# Designing a minibinder against an Oscillatoriales YbjN domain-containing protein

The site on this YbjN domain-containing protein from Oscillatoriales poses a mixed chemical problem. A helix presents leucine and tyrosine side chains beside a loop bearing proline and valine, and around these nonpolar groups lie an arginine, a lysine, asparagines and exposed backbone. A binder has to cover the greasy surface while replacing the hydrogen bonds that the polar border would otherwise make with water. All structures and binding effects described here are computed, not measured.

The target sequence, which may be one domain of the protein: MFTVSEQNPNPELLSQEYPSDRPVFDVLIDFMTLDGWVYREIEHRRVLALGVEGKNGRFDCYTIVREEERQIAVYSVSPVKVPDYKRYNMATFITLLNYGTVVGNFEMNFQDGELRYKTSLDAEDAALNPALIKHLIYTSVTTMDDYLPGILSVIYGNISPEEAFQRTQY

The starting minibinder, 67 residues long: MKYEAEIILPVDEDDKELAEEILQDMKEGEHKQFLFEGEWYMLVYLDGIVNLVQTSGDVLVQHKILN

Computed backbone of the complex, before any changes:
């Protein structure tokens, strides 16, 4: 029998099987507790807000649960929006990056320049455990953190998005 | 690092000396974030220019580096 209310940080507890009917939001909270995240729940919306201190900058991360659909999305949001005159260059840059990603993708709102990295999962008719949540969150936050210098170079530098992409490839 | 004109930063008077020290120690390709009056700002040093930017992405001030 599994109990999530007594869990301490233990790698094996992240991977244990969970009932397929456990609410997605509860599994998310289980992970936050097990991994020691500080979060704020956005009231009545099934959304947790995280402040991320990465190696390359600070940004916000949001976990959004659509419980009826058993879906979860994780958005790591760039600390700066993309100015309108740089949005086509940024679209080129993230399109180049996205072609090589396996989990998640960058996306940008052309209306206001919000740039974010999204990972997501559909757990319909499937068990979901904290290990799967861990991978969604950590892939999202590490990917935004890793590429933040490149993002800033496209916005504020004298570099083409193609050159910025080449610098990420070695 | 010396600047072409007076440095303008959105910081409390008590933090001005520290902020200028951080700016003086920045290197090409670096960026630094800071909080002032509930808003996040960023200094972005690229191509000999330190851009002061806000979350909108807009450049508020540019500080050109003298070599």
């Amino acid at each position: 029998m599994f109990t999530v209310s007594e869990q301490n940080p233990n790698p094996e507890l992240l991977s244990q099987e969970y009932p397929s009917d456990r609410p997605v939001f509860d599994v998310l909270i289980d992970f936050m507790t097990l991994d020691g995240w500080v979060y704020r729940e956005i009231e009545h919306r099934r959304v947790l807000a995280l402040g991320v201190e990465g190696k390359n900058g600070r940004f916000d991360c949001y976990t959004i649960v659509r419980e009826e659909e058993r879906q979860i999305a994780v958005y790591s949001v760039s600390p700066v929006k993309v100015p309108d005159y740089k949005r086509y260059n940024m679209a080129t840059f993230i399109t180049l990056l996205n072609y090589g990603t396996v989990v998640g993708n960058f996306e940008m709102n052309f209306q206001d320049g919000e740039l974010r990295y999204k990972t997501s999962l559909d757990a319909e008719d499937a068990a979901l455990n904290p290990a799967l949540i861990k991978h969604l969150i950590y892939t999202s936050v590490t990917t935004m953190d890793d590429y933040l210098p490149g993002i800033l170079s496209v916005i504020y530098g004298n570099i083409s998005p193609e050159e910025a992409f080449q610098r990420t490839q070695y | 690092m010396k600047y072409e004109a007076e440095i303008i930063l959105p910081v409390d008077e008590d933090d001005k000396e520290l902020a200028e020290e951080i700016l003086q120690d920045m290197k090409e390709g670096e960026h630094k974030q800071f909080l002032f009056e509930g808003e996040w700002y960023m200094l972005v040093y690229l191509d000999g220019i330190v851009n002061l930017v806000q979350t909108s992405g807009d450049v508020l001030v540019q500080h050109k580096i003298l070599n």

The binder meets the site with its β-strands and their connecting loops. From one strand, its Trp40 lies against target Arg58, Met42 against target Pro79, Val80 and Leu152, Val44 against target Tyr156, and Leu46 against target Ser153, Tyr156 and Gly157. Binder Val53 and Val59 also touch that tyrosine. Binder His31, Gln33, Asp47, Thr55 and Gly57 hydrogen bond to target Asn56, Arg58, Asn158, Lys81 and Tyr156, respectively.

Every mutation is in the binder. Each candidate is made from, and compared with, the working design, meaning the best one up to that point.

## Ala5Ser

Ala5Ser, applied to the starting design, yields a binder predicted to hold the target more tightly. Position 5 lies in the first strand, and neither alanine nor serine makes a lasting contact with the target. The added hydroxyl may act within the binder itself, but the contacts do not explain the gain. Ser5 is carried into the working design.

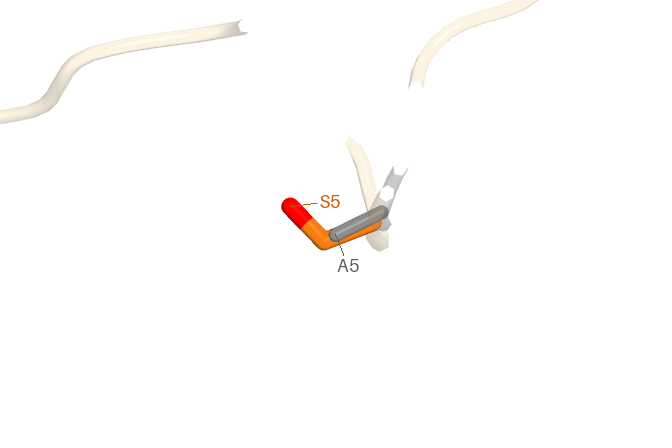
Ala5Ser, with no target residue near enough to draw; in the close-ups the old side chain is gray, the new one orange and target residues blue. Throughout, dashed lines are the polar contacts of just the one model drawn; a bond that most other predictions lack is treated as absent in the text.

## Val44Ile, Val53Ile and Val59Gly

The Val44Ile, Val53Ile and Val59Gly candidate is predicted to bind far less tightly than the working design. All three valines touch target Tyr156, and Val44 by now reaches target Leu152 as well. Ile44 keeps only the tyrosine, Ile53 moves to target Val80, and Gly59 loses contact.

The binder shifts, making some new contacts but giving up the hydrogen bonds from its Asp47, Thr55 and Gly57. Enlarging two side chains and deleting another plausibly spoils the fit around the tyrosine ring, though no single mutation can be blamed. The valines stay.

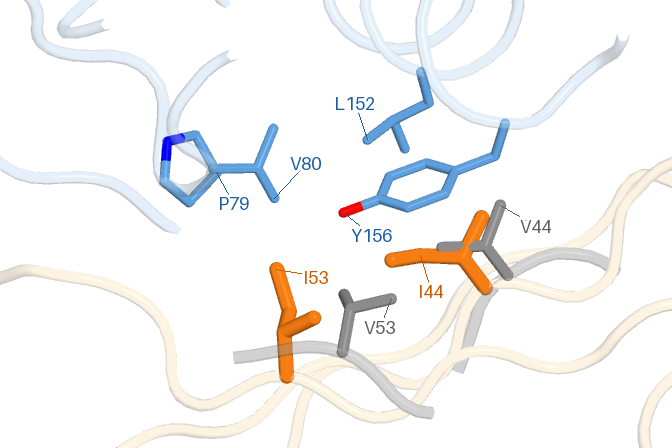
Val53Ile and Val44Ile with target Pro79, Val80, Leu152 and Tyr156.

## His31Ser, Gln33Asp and Ser56Gln

Together, His31Ser, Gln33Asp and Ser56Gln seem to hurt predicted binding severely. On the second strand, Ser31 preserves the hydrogen bond to the backbone of target Asn56 but lacks the histidine ring that covers target Leu152. Asp33 still touches target Arg58, yet the shorter side chain no longer bonds to its backbone.

Loop residue Ser56 only grazes target Lys81, whereas Gln56 bonds to the backbone of target Ser78 and Pro79. The binder repositions, and its Thr55, Gly57 and Val59 lose their original partners. The new bonds apparently do not repay these losses, and the candidate is dropped.

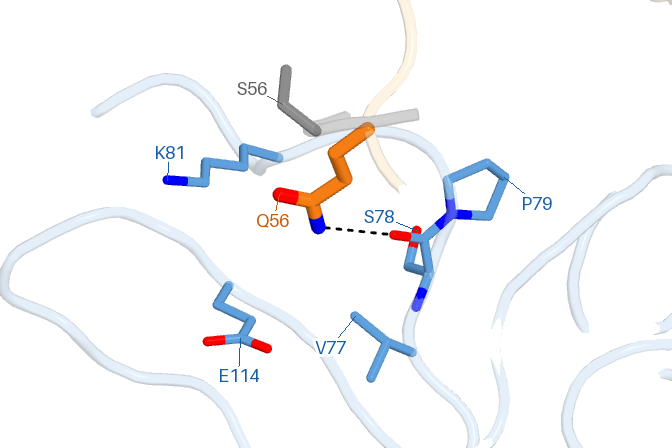
Ser56Gln, with the old binder laid onto the new pose, beside target Val77, Ser78, Pro79, Lys81 and Glu114.

## Lys27Glu, Gln54Leu and His63Tyr

For Lys27Glu, Gln54Leu and His63Tyr, the computed verdict is a greatly improved binder. Position 27, in a loop, and position 63, in the fifth strand, have no sustained target contact before or after. Loop position 54 merely brushes target Val80 as either glutamine or leucine.

Binder Met42 regains a contact with target Val80 that the starting design also has. A nonpolar residue at 54 might help settle that region, but the contacts scarcely account for so large a gain, and the credit cannot be divided. All three mutations join Ser5 in the working design.

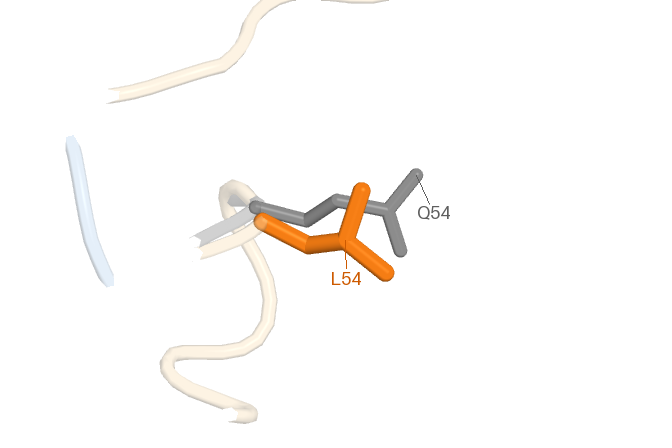
Gln54Leu, with no target residue close enough to be drawn.

## Val44Ser

Think of Val44Ser as a large downgrade to predicted binding. Valine, in the third strand, spans target Leu152 and Tyr156, while serine touches only the tyrosine. The likely cost is lost nonpolar coverage, together with a hydroxyl placed in a greasy spot where it finds no hydrogen bond to the target. Serine also favors a strand less than valine does. Val44 is retained.

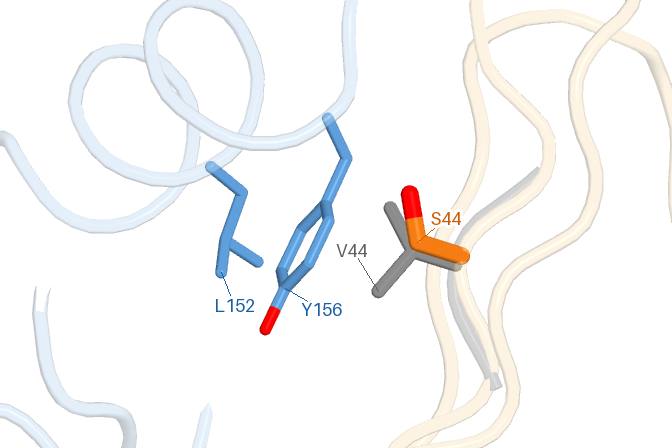
Val44Ser with target Leu152 and Tyr156.

## His31Gln, Trp40Leu and Val44Ala

Applying His31Gln, Trp40Leu and Val44Ala yields a much looser binder in the model. Gln31 reproduces the histidine's contacts with target Asn56 and Leu152. Leu40, however, does not reach target Arg58, where the tryptophan offers a broad aromatic face well suited to arginine. Ala44 leaves target Tyr156 and hardly meets Leu152, and binder Met42 loses target Val80.

The shrinkage at 40 and 44 is the more likely cause, although this combination cannot separate the effects. None of the three is kept.

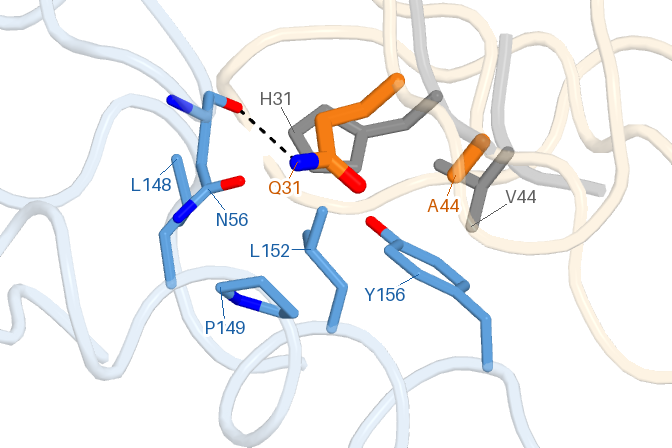
His31Gln and Val44Ala with target Asn56, Leu148, Pro149, Leu152 and Tyr156.

## Ser56Asp

The Ser56Asp candidate is expected to bind less tightly than the working design. A carboxylate near target Lys81 could in principle form a salt bridge, but aspartate, like serine, only skims the lysine. The contacts leave the loss unexplained; an unpaired charge or altered loop preferences could be responsible. The binder keeps Ser56.

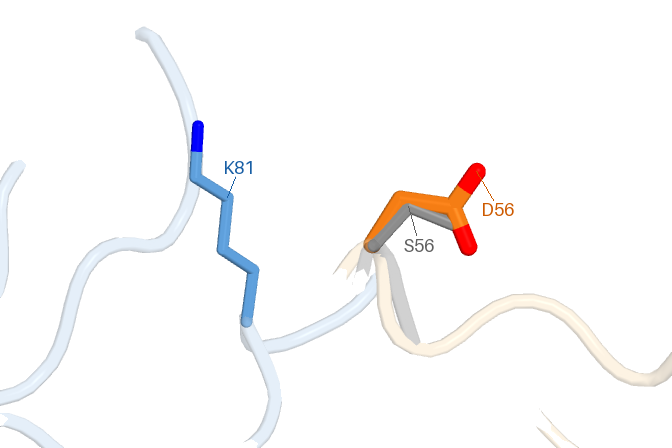
Ser56Asp with target Lys81.

## Leu46Ser

Leu46Ser appears to weaken predicted binding. Leucine extends from the third strand over target Ser153, Tyr156 and Gly157, at the end of the helix. Serine makes only glancing contact with target Tyr156, Gly157 and Asn158. Next door, binder Asp47 trades its bond to the backbone of target Asn158 for one to the side chain, and binder His31 adds contact with target Asn56. This end of the site seems to need a sizeable nonpolar cover, so Leu46 remains.

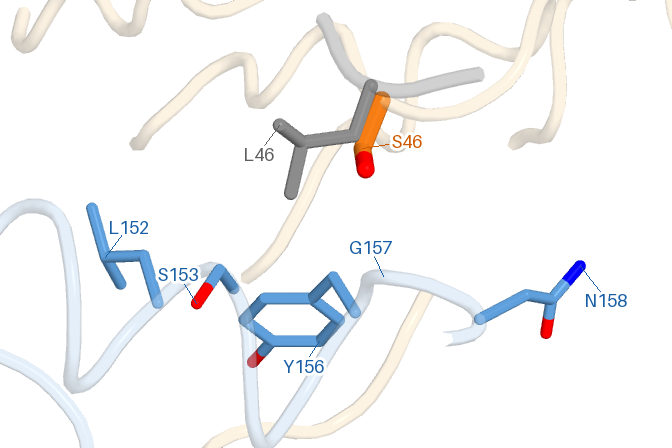
Leu46Ser with target Leu152, Ser153, Tyr156, Gly157 and Asn158.

## Met42Trp

The modelled verdict on Met42Trp is a badly impaired binder. Tryptophan touches the same target residues as methionine, namely Pro79, Val80 and Leu152, so the partners alone do not explain the result. A flexible methionine can thread between the target's loop and helix, whereas a large, rigid indole probably fits that space poorly. The working design is unchanged.

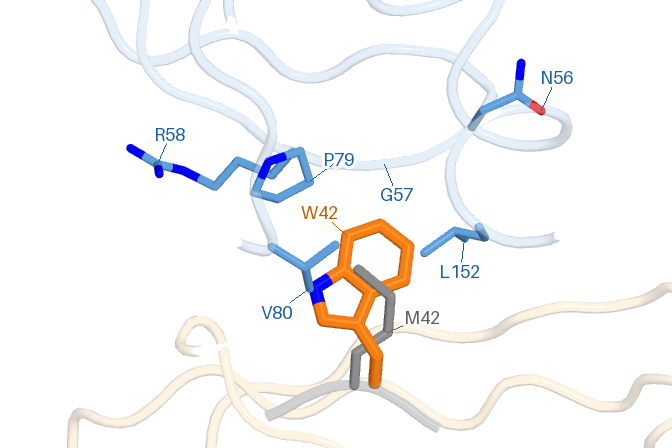
Met42Trp with target Asn56, Gly57, Arg58, Pro79, Val80 and Leu152.

## Gly57Gln

Gly57Gln amounts to a downgrade in predicted binding. The binder's loop glycine uses its backbone to hydrogen bond with target Tyr156. Glutamine instead bonds to the backbone of target Arg58 and rests on target Pro79, and the binder shifts.

Binder Ser56 now pairs with the backbone of target Pro79, while binder Thr55 releases target Lys81 and binder Val59 leaves the tyrosine. Glycine's small size and backbone freedom may be what permit the original arrangement. The mutation is not adopted.

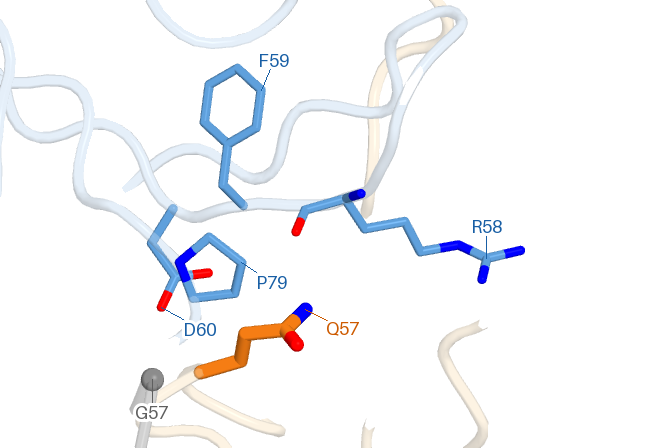
Gly57Gln, with the old binder laid onto the new pose, beside target Arg58, Phe59, Asp60 and Pro79.

## Thr55Leu

Thr55Leu gives a binder modelled as far looser. The backbone-to-backbone hydrogen bond from this loop position to target Lys81 survives, and leucine even adds contact with target Pro79. No lost contact accounts for the drop, but threonine's compactness or its hydroxyl may help shape the loop. Thr55 stays.

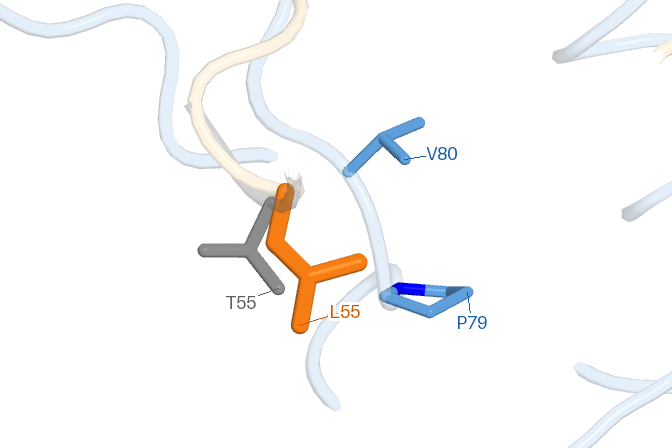
Thr55Leu with target Pro79 and Val80.

## Met42His

With Met42His, the candidate is predicted to bind less tightly than the working design. Histidine still touches target Pro79 and Val80 and adds a hydrogen bond to the proline's backbone, but it loses target Leu152. The penalty is smaller than with tryptophan. Both results suggest that a pliable nonpolar chain suits this gap better than a ring, and Met42 is kept.

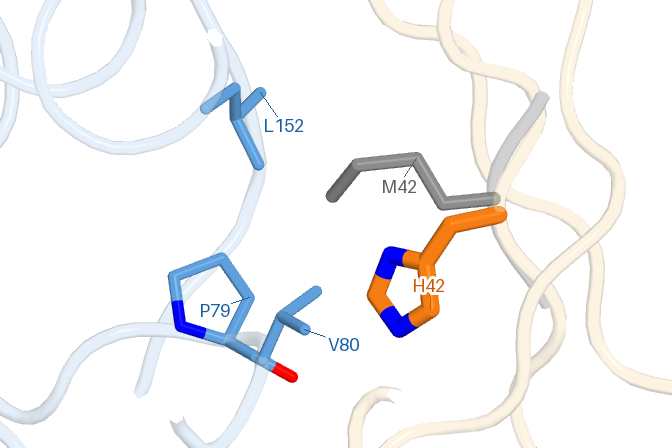
Met42His with target Pro79, Val80 and Leu152.

## Gln33Glu, Leu46Phe and Asp47Asn

The combination of Gln33Glu, Leu46Phe and Asp47Asn looks very harmful to computed binding. Glu33 retains the bond to the backbone of target Arg58, but leans on target Gly57 instead of the arginine and forms no salt bridge. Phe46 adds target Leu152 to the leucine's partners. Asn47 bonds to the backbone of target Gly157 in place of Asn158.

Meanwhile, binder Val44 loses target Leu152 and binder Val59 loses target Tyr156. The phenyl ring may displace neighboring contacts, though the polar mutations could also contribute. All three are discarded.

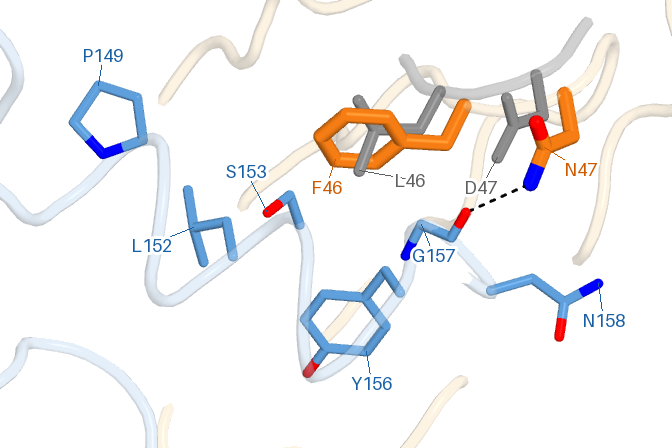
Leu46Phe and Asp47Asn with target Pro149, Leu152, Ser153, Tyr156, Gly157 and Asn158.

## Val44Ala, Leu46Val and Leu54Gly

On Val44Ala, Leu46Val and Leu54Gly, the prediction is a severely impaired binder. Ala44 loses target Leu152 and scarcely reaches Tyr156, and Val46 keeps target Tyr156 and Gly157 but gives up Ser153. Gly54 stays marginally in touch with target Val80, and binder Asn51 moves against the tyrosine.

Thinner coverage of the helix fits the serine results at 44 and 46, although glycine may also loosen the loop. The working design stands.

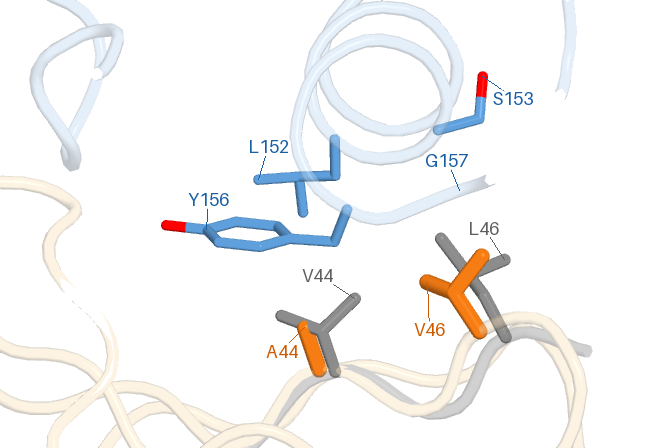
Leu46Val and Val44Ala with target Leu152, Ser153, Tyr156 and Gly157.

## Ser56Trp

Regard Ser56Trp as a major downgrade to expected binding. Where serine just brushes target Lys81, tryptophan bonds to the backbone of target Ser78 and Pro79 and contacts target Glu114. Binder Asp58 also gains a salt bridge to target Lys81.

In exchange, binder Thr55 loses its backbone bond to that lysine, and binder Gly57 and Val59 let go of target Tyr156. The same losses accompany Gln56 and suggest that a long side chain here draws the loop out of a better arrangement. Ser56 is retained.

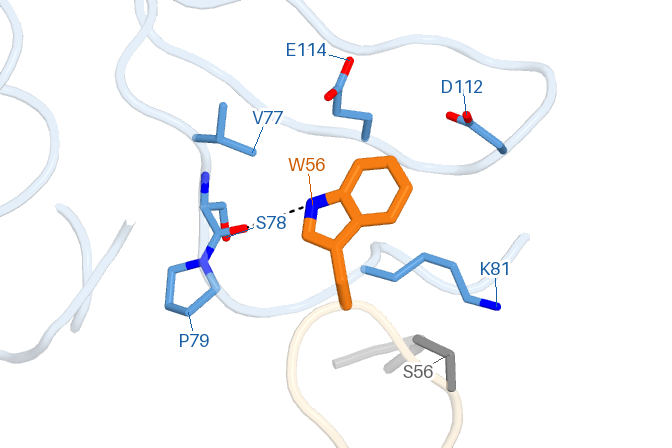
Ser56Trp with target Val77, Ser78, Pro79, Lys81, Asp112 and Glu114.

## Thr55Ile

Thr55Ile produces a binder predicted to be much looser. The backbone bond to target Lys81 persists, so again the contacts give no explanation. Isoleucine shares threonine's β-branching yet, like leucine, fares badly, which points to the hydroxyl or the smaller size as the useful feature. The mutation is not carried forward.

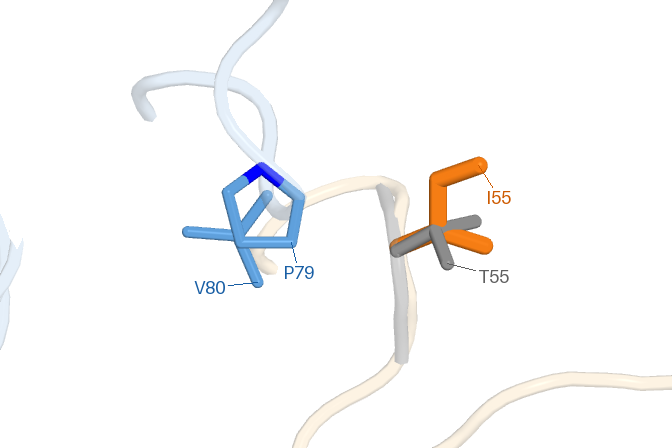
Thr55Ile with target Pro79 and Val80.

## The resulting design

The best design overall carries Ala5Ser, Lys27Glu, Gln54Leu and His63Tyr. It is predicted to bind far better than the starting design, and its interface is modelled with confidence.

Its sequence: MKYESEIILPVDEDDKELAEEILQDMEEGEHKQFLFEGEWYMLVYLDGIVNLVLTSGDVLVQYKILN

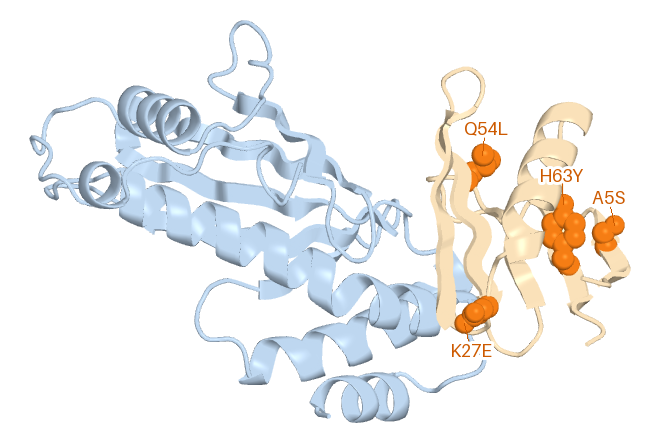
The whole final complex, with the target pale blue, the binder pale orange and the side chains that differ from the start as orange spheres.

## What this target wants from a binder

The predictions favor closely fitted aliphatic side chains over the target's nonpolar center. Binder Met42 bridges target Pro79, Val80 and Leu152, while binder Val44, Leu46, Val53 and Val59 surround target Tyr156. Rings at 42 and serine at 44 or 46 each lower predicted binding on their own. Other changes of size around the tyrosine fare poorly in combinations.

At the border, the favored design bonds to target backbone through His31 at Asn56, Gln33 at Arg58 and Asp47 at Asn158, with binder Trp40 covering the arginine. These binder residues change only in groups, so their individual importance is less certain.

In the binder's loop, the predictions favor Thr55, Ser56 and Gly57, which preserve the backbone bonds to target Lys81 and Tyr156. They disfavor larger hydrophobic residues at 55, aspartate or bulk at 56, and glutamine at 57, even where new contacts appear. The computed gains all come from positions with little or no direct target contact, so the results favor preserving the contact face and exploring the scaffold around it.